Sequence changes in a minibinder against a Flavobacterium DUF4252 domain-containing protein

Target sequence: MKTVWILLIVCNFSFGQLKVNYYKVQNKFGKTITDKTFVQKKLISDSETAYFSFSKKDSLLLDVSFTKTVGYLDTQFEELRNEFIGNFEPTKVKQWENLVGYYDEKKNIMIIKTFADYTRMKLTEIAFFTSNESIKGFLPLFDENFH

Starting binder sequence: MKEKLLEKIKKLRKVAQKNEAYKEFFDAYLDLLEKKVENDADPEEIKYLFRAVLGFIMHFLHGDNKEVQELIEDLTDLLEEFDNQ

Modelled complex:
Amino acid sequence: MKTVWILLIVCNFSFGQLKVNYYKVQNKFGKTITDKTFVQKKLISDSETAYFSFSKKDSLLLDVSFTKTVGYLDTQFEELRNEFIGNFEPTKVKQWENLVGYYDEKKNIMIIKTFADYTRMKLTEIAFFTSNESIKGFLPLFDENFH
Amino acid sequence: MKEKLLEKIKKLRKVAQKNEAYKEFFDAYLDLLEKKVENDADPEEIKYLFRAVLGFIMHFLHGDNKEVQELIEDLTDLLEEFDNQ
């Protein structure tokens, strides 16, 4: 319930329409650091935090990530994915020790999952990259020679 | 410019050393970035690689201490220099 309510609040600020800006997020989601390109948001739950990154040029939202110390259930991941990016059909998948990257080439959307360790039994962080600016630099993660 | 970029990479490696969970992954990415800088790769490509490092720091290191926050500011300033060239 807590994660879903936070997502609904963010979506009500037109998150996917690039109208969400740094000051709206700062005012809505509690204590943040004062940084022109960084917003750290602490959610109601002591175990869950959301992080919003913004463009310094126009203060618009670039990317978002969610951290939960007790871990995410698969259904909780699917709720977040559906709310923030909708349909997602990855065409590239790459695994590193405790990270798995998913890239949907057609939509130009990237998800990075972080697990507590290399067994990948506990999903502790989910990052949604939807800006071309962020994704271009992460594309080498999917190069077969990247280790 | 090249010397300045290599100095930034050196600072980033120090941050990588402090984060065991991401150290190996972060160092591998910095090796790629360093190689591109040393070989005079396209400035736009180098800019996007540094932008990805900034995103990595923001979302995986979470800006959870003053050193990381200062590095976020330094990288943001660096990216502005790229845009002004």

All structures and effects on binding described here were computed, not measured.

(1) Set against the parent, here the starting design, F60L was predicted to bind far more weakly. Phe60, in binder helix 3, had covered the target's Ile112, Glu125, Ala127 and Phe129, whereas leucine reached only Ile112. This strand surface probably needed the breadth of an aromatic ring.

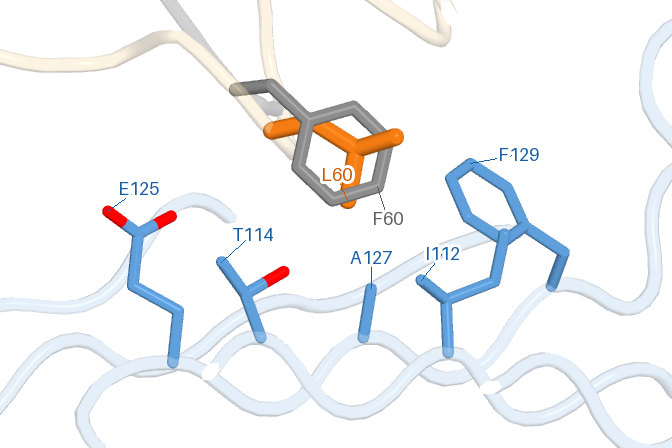
F60L near target Ile112, Glu125, Ala127 and Phe129, with the old side chain gray, the new one orange and target residues blue. These views use one predicted model apiece and draw its polar contacts as dashes; a bond that most other predictions lack is treated as absent in the text.

(2) Under L32V+Y48N, the modelled interaction was strongly disfavoured. In helix 2, Val32 exchanged leucine's contact with target Pro140 for Phe146 and His147. In helix 3, Asn48 retained target Glu133 but lost Lys136. Either shortened side chain could have been responsible.

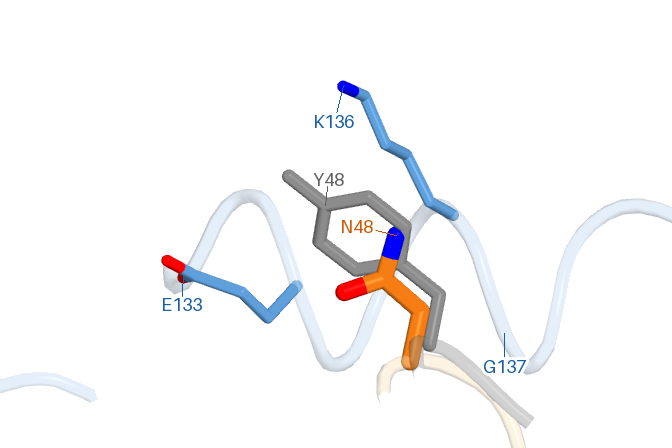
Y48N near target Glu133, Lys136 and Gly137.

(3) A21H+F56V was predicted to reduce affinity. His21 in helix 2 gained a hydrogen bond to the backbone of target Ala116, and Val56 in helix 3 settled against target Phe138, which phenylalanine had only grazed. These added contacts did not explain the decline.

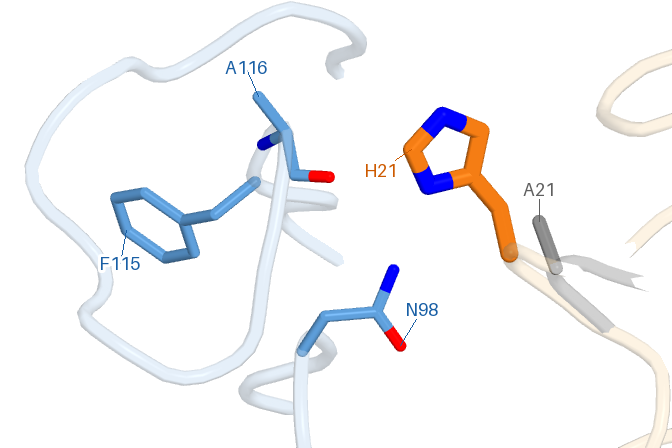
A21H near target Asn98, Phe115 and Ala116.

(4) E24Q+Y29H improved predicted affinity and became the parent. Glu24 in helix 2 had lain near the like-charged target Glu97; neutral glutamine hydrogen-bonded to that residue's backbone and rested against Trp96. His29 gave up tyrosine's contact with target Phe146 and its hydrogen bond to the Gly137 backbone, meeting Phe138 and Leu141 instead. Relieved repulsion and altered packing may both have contributed.

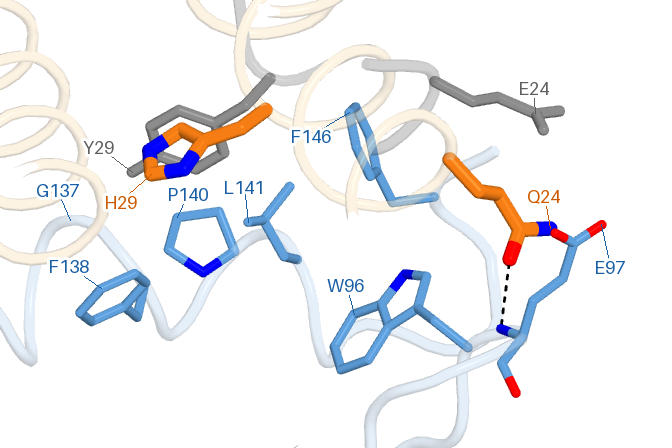
E24Q+Y29H near target Trp96, Glu97, Gly137, Phe138, Leu141 and Phe146.

(5) Computed affinity after F25M+I72L stood far below that of the parent. Phe25 in helix 2 had occupied a hydrophobic patch formed by target Trp96, Leu99, Phe138 and Leu141, and methionine lost Phe138. In helix 4, Leu72 failed to maintain isoleucine's contact with target Thr37. The missing ring was a plausible cause, but was not tested alone.

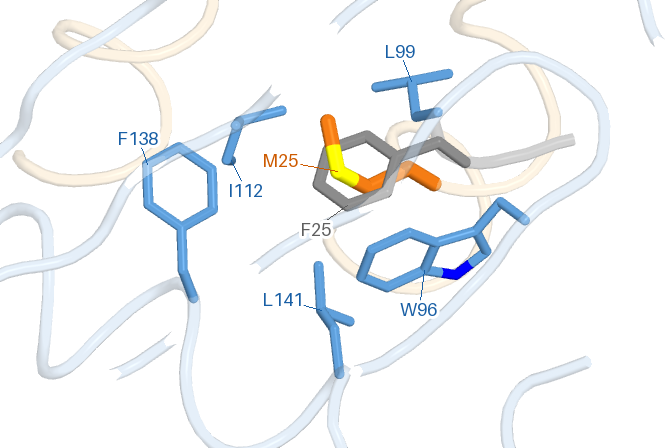
F25M near target Trp96, Leu99, Ile112, Phe138 and Leu141.

(6) The modelled binding of A28Q was superior to the parent's, and the change was carried forward. Ala28 in helix 2 had scarcely reached target Leu141 and Phe146. The longer glutamine formed a hydrogen bond with target Trp96, the likely source of the gain.

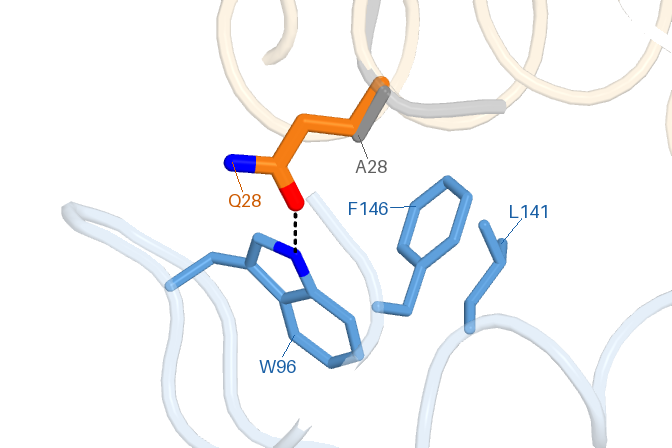
A28Q near target Trp96, Leu141 and Phe146.

(7) With Y22K+M58Q, the predicted interaction was favoured, and this variant became the parent. Lys22 in helix 2 preserved contact with target Thr114 and replaced tyrosine's hydrogen bond to Glu125 with a salt bridge. In helix 3, Gln58 lay against target Val39, where methionine had met Phe38. The charge pairing may have helped, although the changes were not separated.

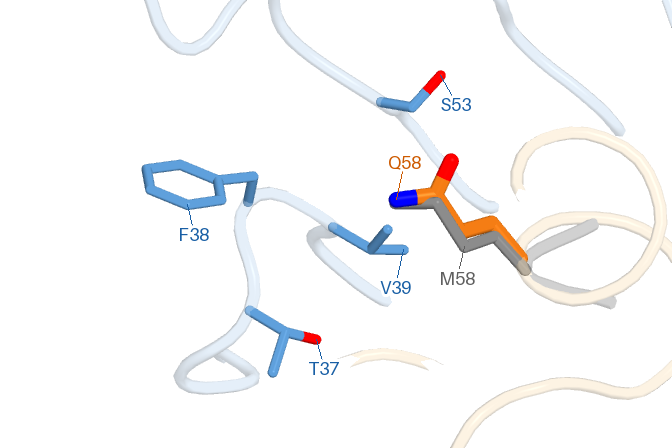
M58Q near target Thr37, Phe38, Val39 and Ser53.

(8) A52F+I72L was predicted to reduce affinity severely, and no reliable binding arrangement emerged. Ala52 in helix 3 had fitted against target Ser134, Gly137 and Phe138, probably leaving little room for a ring. The change at Ile72, previously in contact with target Thr37, could also have mattered.

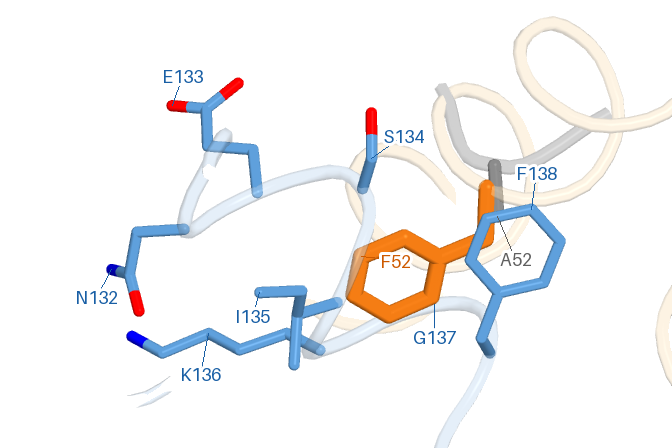
A52F, laid onto the parent's pose, near target Glu133, Ser134, Gly137 and Phe138.

(9) L32M+Q69N greatly weakened predicted affinity. Met32 kept target Phe146 but exchanged Pro140 for His147, while Asn69 in helix 4 lost glutamine's marginal contact with target Thr37. The binder shifted, and its Gln24 and Phe25 lost interactions, suggesting that the disturbance had spread along helix 2.

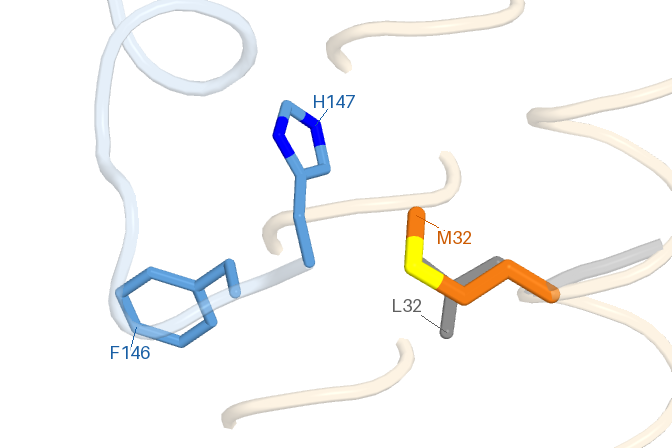
L32M near target Phe146 and His147, with the parent laid onto the new pose.

(10) After K22N+F60H, computed affinity fell below the parent's. Asn22 made hydrogen bonds to target Thr114 and Glu125 in place of the salt bridge. His60 retained only Phe129 from the target surface that phenylalanine had covered. As with leucine, reduced coverage at position 60 probably contributed, though the lost charge may have too.

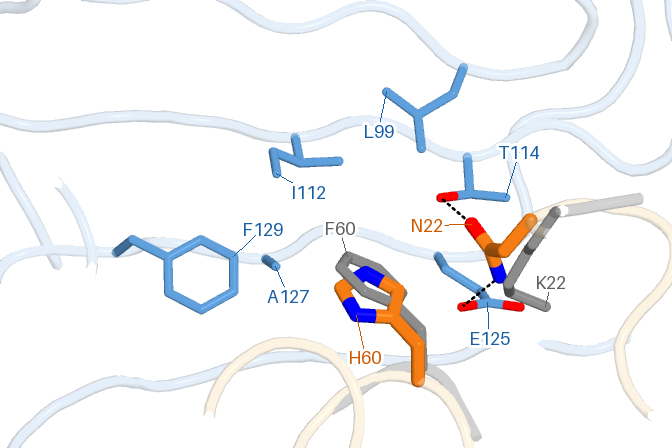
K22N+F60H near target Ile112, Thr114, Glu125, Ala127 and Phe129.

(11) F25D+Q69L was predicted to bind far more poorly than the parent, and could not be placed on the target with confidence. Gln69 had been peripheral, so the likelier cause was replacing Phe25 with a short, charged side chain, costly to bury among target Trp96, Leu99, Phe138 and Leu141.

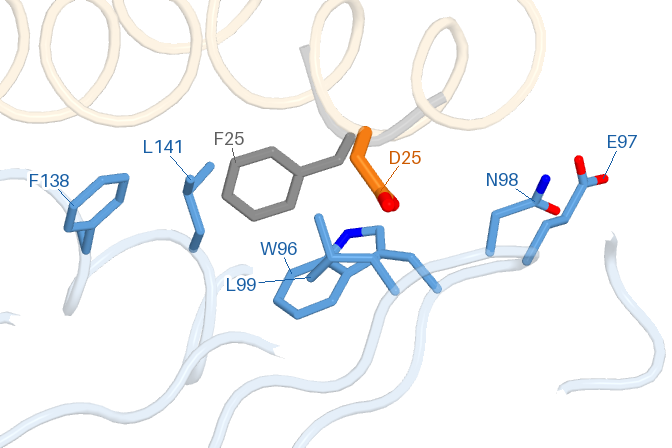
F25D, laid onto the parent's pose, near target Trp96, Leu99, Phe138 and Leu141.

(12) Under G55A, the modelled interaction was essentially unaffected, and the parent was retained. Gly55 in helix 3 had only brushed target Phe129, whereas alanine contacted both Phe129 and Phe138. The methyl group apparently fitted without adding a clear benefit.

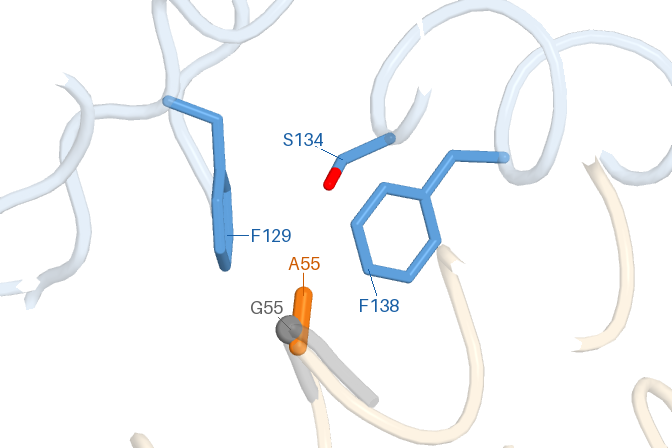
G55A near target Phe129, Ser134 and Phe138.

(13) F25L+K47Q was predicted to reduce affinity sharply. Leu25 touched only Trp96 of the target's hydrophobic patch, suggesting that hydrophobicity alone could not replace the ring. In helix 3, Gln47 lost lysine's salt bridge to target Glu133, and binder Arg51 lost its own as well, so the cause may have been shared.

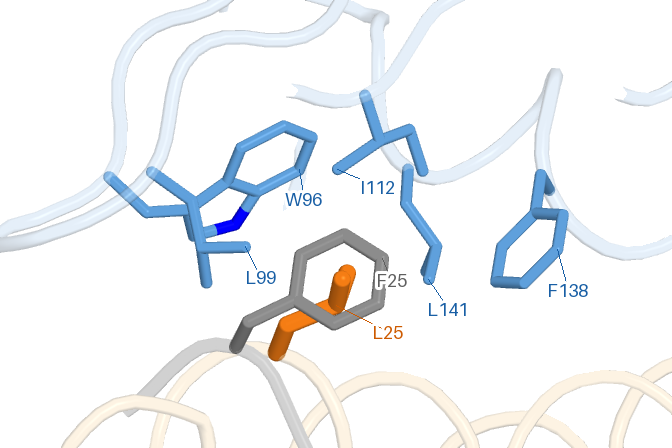
F25L near target Trp96, Leu99, Phe138 and Leu141.

(14) R51E+E80Q markedly weakened predicted affinity. In helix 3, Glu51 turned a salt bridge with target Glu133 into a like-charge encounter, and the bridge from binder Lys47 also disappeared. Gln80 in helix 4 lost glutamate's pairing with target Lys56. Both changes removed charge complementarity, which probably accounted for the decline.

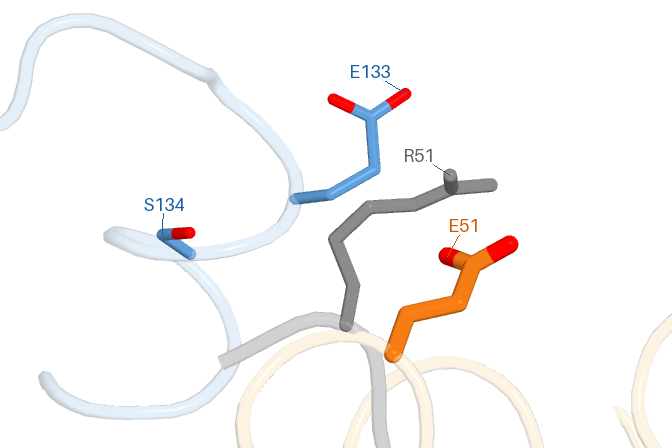
R51E near target Glu133 and Ser134.

(15) Computed affinity after L32F+E80R lay far below the parent's. Phe32 lost leucine's contacts with target Pro140 and Phe146, and Arg80 could not pair with the likewise positive target Lys56. The binder shifted, and its Gln24 and Gln28 lost their hydrogen bonds. Poor fit, charge reversal or both may have displaced it.

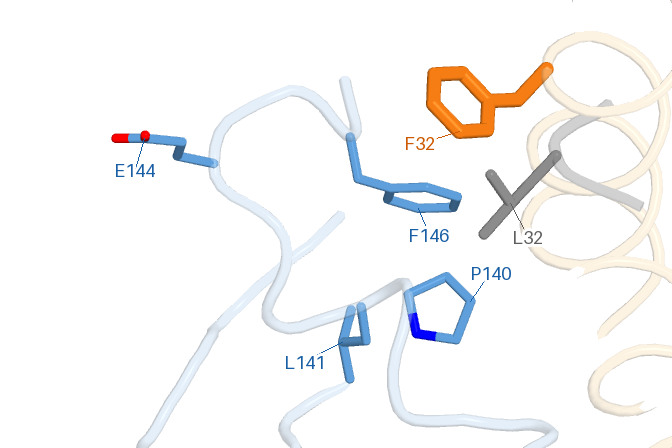
L32F near target Pro140, Leu141, Glu144 and Phe146.

(16) In the model, H29W+A52L bound far less well than the parent. Trp29 touched target Phe138 and Leu141, as histidine had, but Leu52 lost Ser134 and Phe138, keeping only Gly137. Binder Lys47, Leu49 and Arg51 also lost interactions, consistent with extra bulk holding helix 3 away from the target, although tryptophan could have contributed.

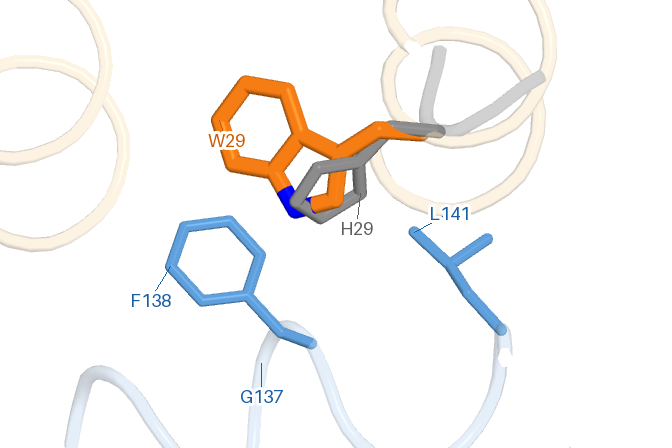
H29W near target Gly137, Phe138 and Leu141.

The best design was variant 7, carrying Y22K+E24Q+A28Q+Y29H+M58Q. It was predicted to bind far better than the starting design, through a confidently modelled interface.

Final binder sequence: MKEKLLEKIKKLRKVAQKNEAKKQFFDQHLDLLEKKVENDADPEEIKYLFRAVLGFIQHFLHGDNKEVQELIEDLTDLLEEFDNQ

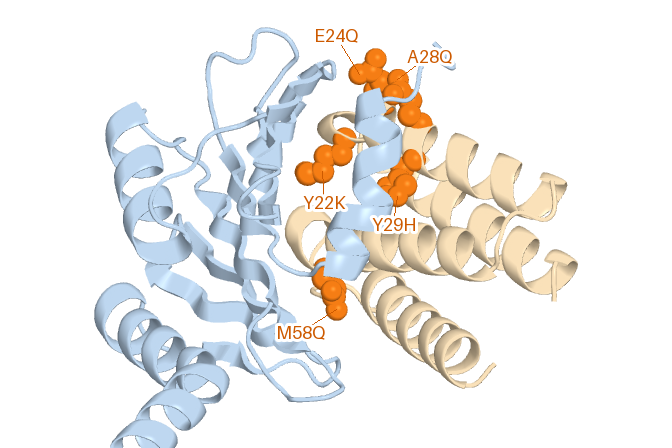
The final complex, with the target pale blue, the binder pale orange and side chains differing from the start as orange spheres.

The predictions favoured a binder with phenylalanine at position 25, against target Trp96, Leu99, Phe138 and Leu141, and at position 60, across the strand surface from Ile112 to Phe129. They also favoured a small residue at 52, facing target Gly137, and leucine at 32, beside Pro140. Binder His59, never varied, hydrogen-bonded to target Ser53 and Ser65.

Around this core, the preferred design placed neutral glutamines at 24 and 28, near target Glu97 and Trp96, histidine at 29 against Phe138, tyrosine at 48 against Lys136, and glutamine at 58 against Val39. Its charges complemented the target's: Lys22 paired with target Glu125, Lys47 and Arg51 with Glu133, and Glu80 with Lys56. The predictions argued against replacing either phenylalanine, enlarging position 52, substituting Leu32, or removing these salt bridges. Most of these preferences rested on paired changes, and only those at positions 28 and 60 were isolated.